The binder covers two helical stretches and their adjoining loops on an HPr family phosphocarrier protein from Colidextribacter sp. OB.20, a surface that mixes arginines and lysines with hydrophobic side chains.

Target: MECKICQHPFFCPAFRQFIRFRKGLISMTTFEYTITAPVGIHTRYAGLLAKTAKALDSTITIGRTGSELTLATRILAIMGLNIRKGDTVSVSVDGGNEETNAGTMEWFFRNNL

Starting 68-residue minibinder: QNFKKLSKETIARIVSKTRREVAKRAEEGEELDADDIALIAFDYAEDEGGDNVSDEDKDAVFSMVLAQ

All structures and binding effects here are predicted in silico, not measured. Swapped residues always belong to the binder, and the partners they touch belong to the target.

The first mutant combines Q1M, F42W, E46D and D55W. Gln1 has no regular partner, Phe42 rests against Thr43, Gly47 and Ile75, and Glu46 grazes Lys51. Asp55 lies against Thr43 and Arg44, hydrogen-bonding to the arginine's backbone. The calculation disfavors the mutant and cannot place it reliably. Two bulky tryptophans may crowd the interface.

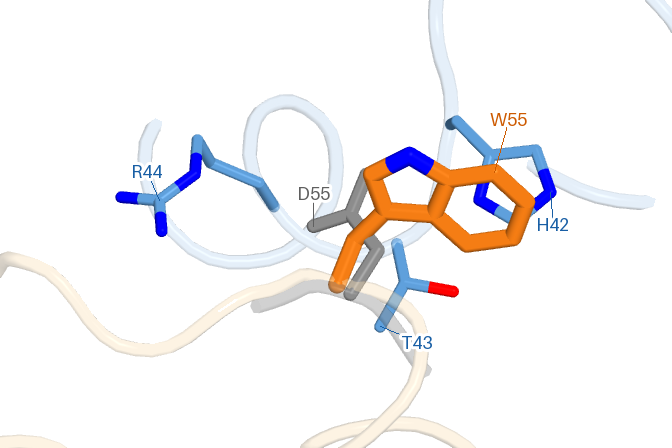
D55W overlaid on the starting pose near His42, Thr43 and Arg44, with the old side chain gray, the new orange and target residues blue. Here and below, any dashes link polar atoms that lie close in one sampled model; only those that persist from model to model count as bonds in the text.

D43E, E46D, D55S and D59S alter Asp43's salt bridge to Lys51 and Asp59's hydrogen bond to Thr43, along with Glu46 and Asp55. Binding is predicted to weaken, and the pose is uncertain. Serine may be too short to keep these hydrogen bonds.

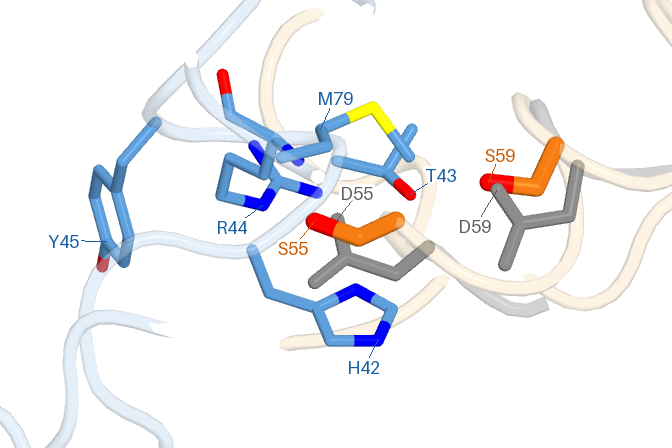
D55S and D59S on the starting pose, near Thr43 and Arg44.

E31K, A34K and L39Q replace Glu31, which lacks a stable contact, Ala34, which brushes Leu76, and Leu39, which leans on Lys51, Lys54 and Ile75. Predicted binding is essentially unchanged, so the starting sequence remains the working design. No dependable pose shows whether the swaps are harmless or cancel out.

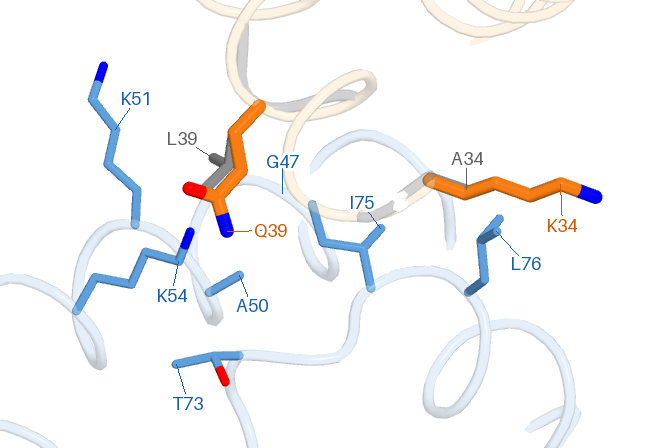
L39Q and A34K on the starting pose, near Lys51, Ile75 and Leu76.

D35M comes with F42M and, at a noncontacting serine, S54Q. Asp35 forms a salt bridge with Arg74 and hydrogen-bonds to the backbone of Ile75 and Leu76. This mutant underperforms in silico, with its placement unresolved. Methionine cannot supply those polar interactions, a plausible cost.

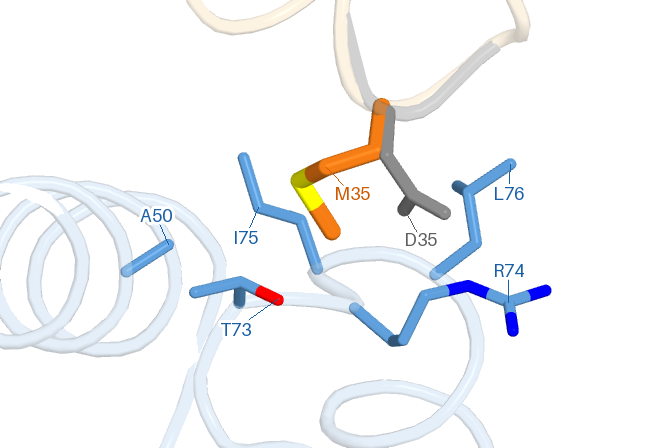
D35M on the starting pose, near Arg74, Ile75 and Leu76.

D43A and E46K change the acids facing Lys51, while N52L replaces an asparagine skimming Arg44 and S54V the noncontacting serine. The set is expected to reduce affinity. Its geometry is unsettled, but removing acids and adding a lysine probably suits this positive surface poorly.

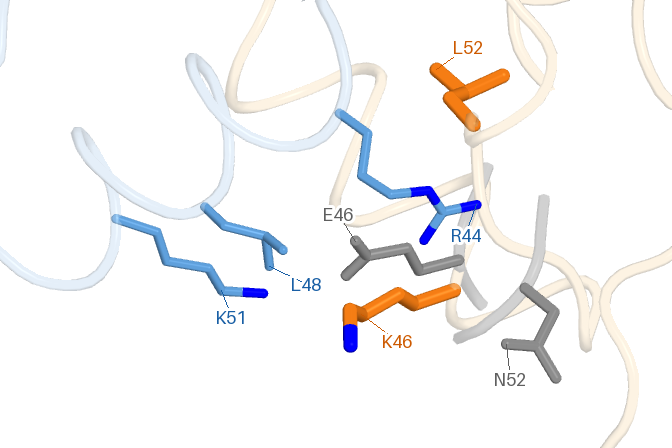
N52L and E46K on the starting pose, near Arg44 and Lys51.

Q1L, F42Y, D55G and F62Y alter the free terminus, Phe42 and Asp55 beside Thr43, and Phe62, which sits against Leu76. The calculation disfavors them and yields no trustworthy complex. Glycine may loosen the third helix, and the tyrosine hydroxyls may lack partners.

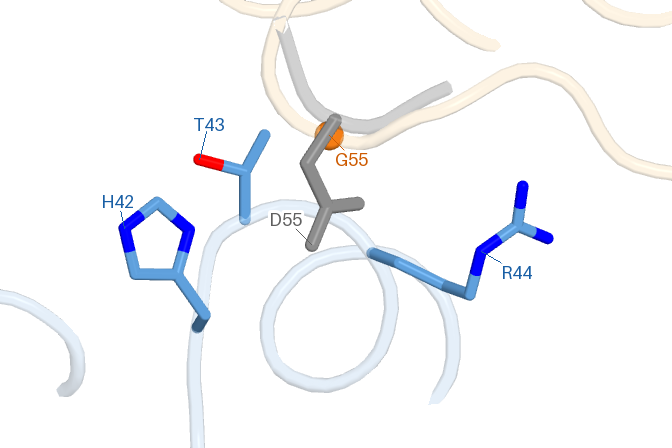
D55G on the starting pose, near His42, Thr43 and Arg44.

F3Y, D35S and F62H change Phe3 against Arg44, Asp35 against Arg74 and Phe62 against Leu76. Weaker binding is predicted, without a firm pose. Losing Asp35's charge is one candidate cause.

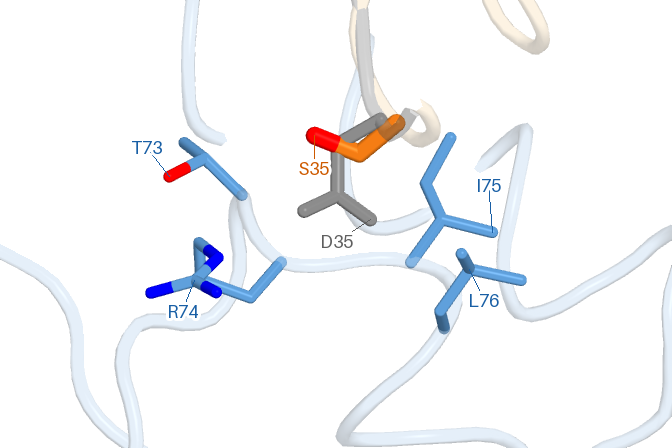
D35S on the starting pose, near Arg74, Ile75 and Leu76.

F3L removes the ring beside Arg44, D35E lengthens the acid at Arg74, and A38S replaces an alanine just reaching Ile75. The mutant underperforms in silico and has no clear docking position. Glutamate keeps the charge but may overshoot the backbone that aspartate reaches.

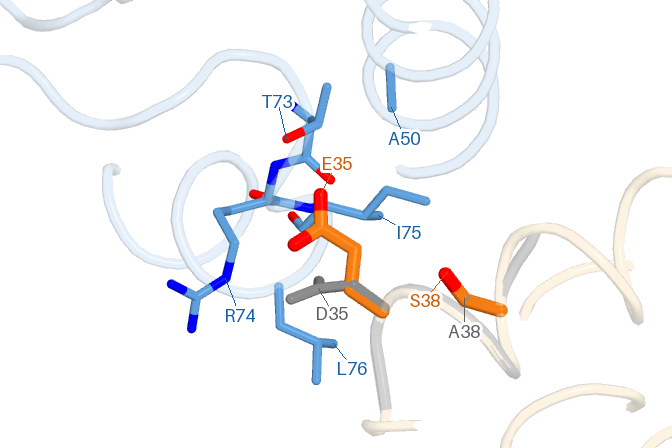
D35E and A38S on the starting pose, near Arg74, Ile75 and Leu76.

D35T and L39T replace two partners of Ile75, accompanied by E46F near Lys51 and S54W at the noncontacting position. Affinity is expected to fall. The arrangement is uncertain, though two β-branched threonines could strain the second helix while giving up the Arg74 salt bridge.

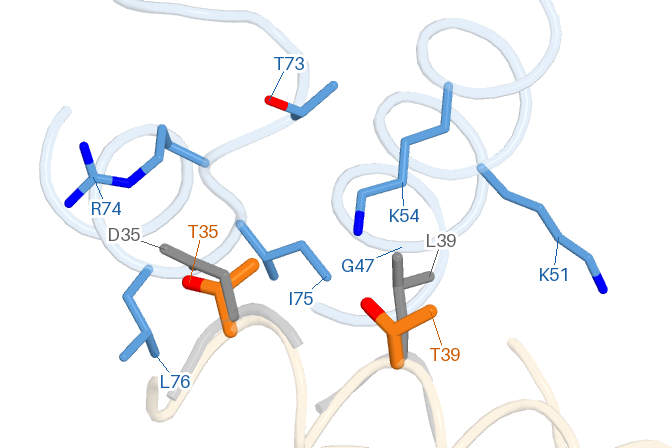
L39T and D35T on the starting pose, near Lys51, Arg74 and Ile75.

Q1M, L39Y, F42L and D55H change the terminus, Leu39 and Phe42 over Ile75, and Asp55 at Arg44. This combination is disfavored by the calculation. With no reliable pose, a poorer fit over Ile75 is only a guess.

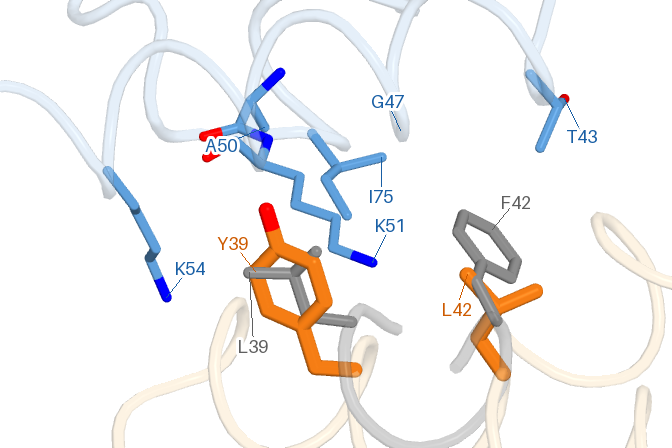
L39Y and F42L near Gly47, Lys51 and Ile75.

A34P and F62Y alter residues touching Leu76, while D35E and D55N alter the aspartates bonded to the target's backbone. The swaps are predicted to weaken binding and leave the pose in doubt. Proline and a longer acid may together disturb the fit at the start of the second helix.

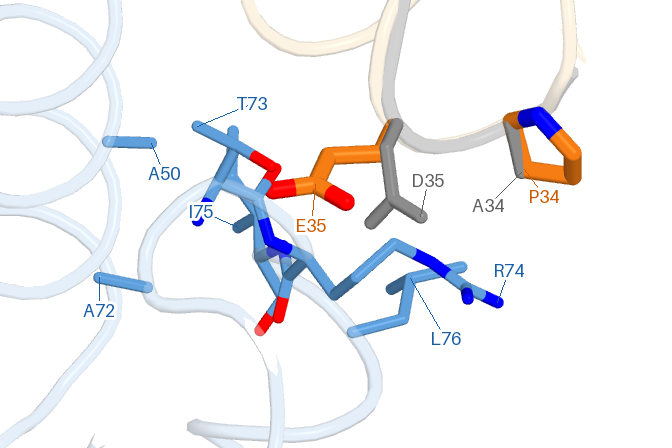
D35E and A34P on the starting pose, near Arg74, Ile75 and Leu76.

A38E replaces the alanine near Ile75, D43T the acid paired with Lys51, and S54D the noncontacting serine. The mutant underperforms in silico, again without a credible placement. A charge beside hydrophobic Ile75 and a lost salt bridge could both contribute.

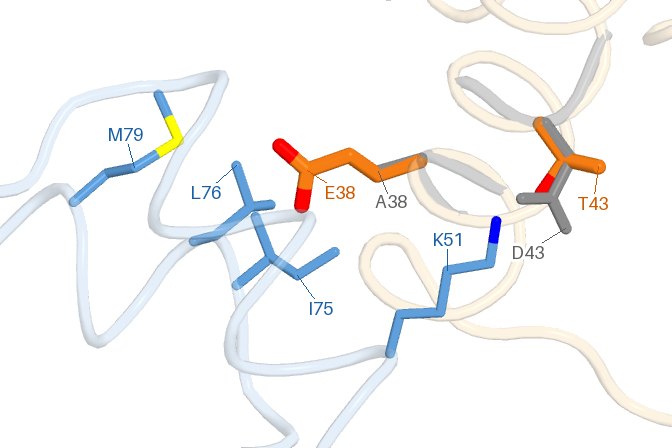
D43T and A38E on the starting pose, near Lys51, Ile75 and Leu76.

F3Y, D51E and F62I change Phe3 against Arg44, Asp51, whose backbone hydrogen-bonds to Arg44, and Phe62 against Leu76. The calculation strongly favors this mutant, which becomes the working design. Tyr3 and Glu51 keep their predecessors' contacts, while Ile62 only brushes Thr43 and Leu76. The binder's Asp35 and Ala38 now settle against Leu76, and Leu39 against Ala50, as Phe42 leaves Thr43. A smaller residue at 62 may let the second helix seat better, but no swap is tested alone.

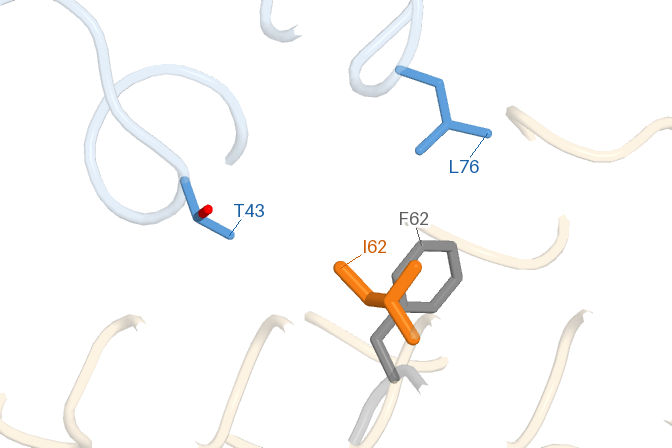
F62I near Thr43 and Leu76.

D33S, D43A, E51D and D59Q are made on this new background. Asp33 and Asp43 form salt bridges with Arg74 and Lys51, Glu51's backbone bonds to Arg44, and Asp59 bonds to Thr43. Affinity is expected to drop sharply. The binder adopts a different pose, with Ala43 against Leu76 and the other swapped residues lacking lasting contacts. The lost polar links probably helped to orient it.

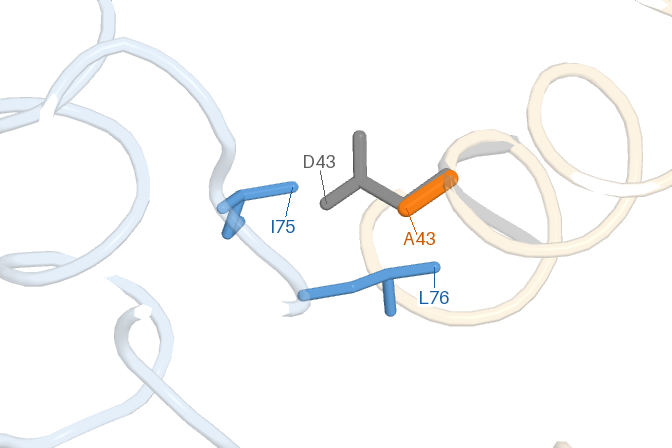
D43A near Ile75 and Leu76, with the earlier binder laid onto the mutant's pose.

F42Q, E46P and I62V replace Phe42, now nestled among Arg44, Gly47, Leu48, Lys51 and Ile75, Glu46, now salt-bridged to Lys51, and the lightly engaged Ile62. The mutant underperforms badly in silico and cannot be placed with confidence. It likely suffers from losing the central ring and putting proline in a helix.

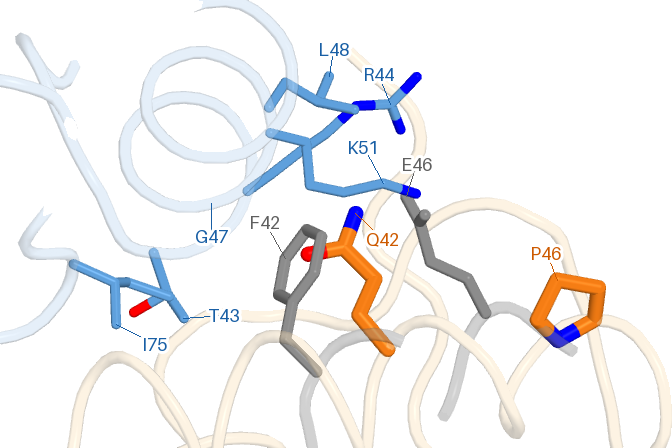
F42Q and E46P on the working design's pose, near Gly47, Leu48, Lys51 and Ile75.

I14A, L39Q, D55N and K58F follow. Ile14 makes no regular target contact, and Leu39 touches Ala50, Lys54 and Ile75. Asp55 lies along His42, Thr43 and Arg44, bonding to the arginine's backbone, while Lys58 touches Thr43 close to the like-charged Arg44. The swaps are predicted to strengthen binding, and this becomes the working design.

Gln39 hydrogen-bonds to Gly47's backbone and still touches Ile75. Asn55 keeps the backbone bond and the His42 contact, Phe58 rests on Thr43 and Arg44, and Ala14 remains unengaged. The binder's Asp35 gains packing with Ile75, while Phe42 and Asp43 lose packing with Lys51. Relief of charge repulsion and the new hydrogen bond plausibly help. L39Q and D55N also appeared in mutants that brought no gain, so their value may depend on context.

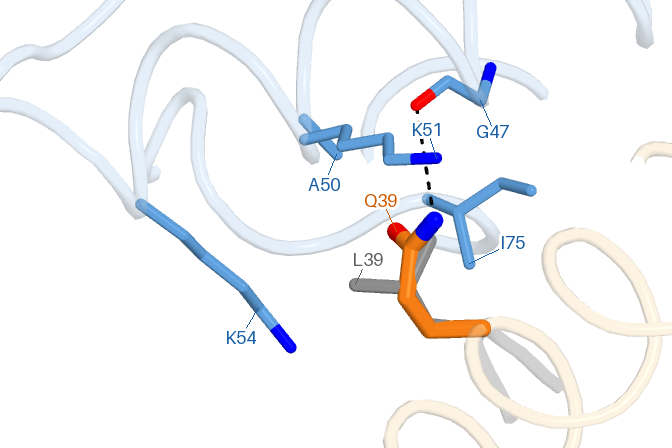
L39Q near Gly47, Ala50, Lys54 and Ile75.

This mutant is the best overall, carrying F3Y, I14A, L39Q, D51E, D55N, K58F and F62I. The calculation favors it greatly over the start and models its interface with confidence.

Final design: QNYKKLSKETIARAVSKTRREVAKRAEEGEELDADDIAQIAFDYAEDEGGENVSNEDFDAVISMVLAQ

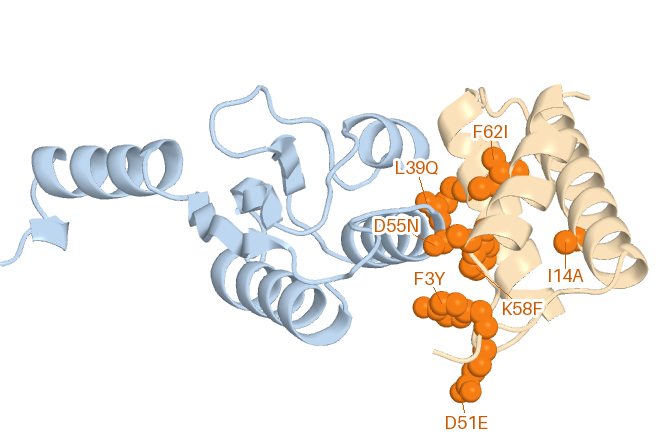
The final complex, with the target pale blue, the binder pale orange and the changed side chains as orange spheres.

The predictions favor a binder that surrounds the target's positive charges with acids: Asp33, Asp35 and Asp36 at Arg74, and Asp43 and Glu46 at Lys51. Asp35 also bonds to the backbone from Ile75 to Ala77, and every mutant replacing it underperforms. The nonpolar center suits Phe42 over Gly47, Leu48 and Ile75, with a small Ala38 against Leu76. The target's Thr43 and Arg44 accept aromatic cover from Tyr3 and Phe58, and hydrogen bonds from Asn55, Asp59 and the binder's backbone at 52 and 53. Glutamine suits position 39 in this setting, as does isoleucine at 62.

Although swaps were only tested in groups, the predictions argue against replacing Asp35 or Phe42, stripping the acids that face Lys51, placing positive charge beside Arg44, or putting proline in the second helix.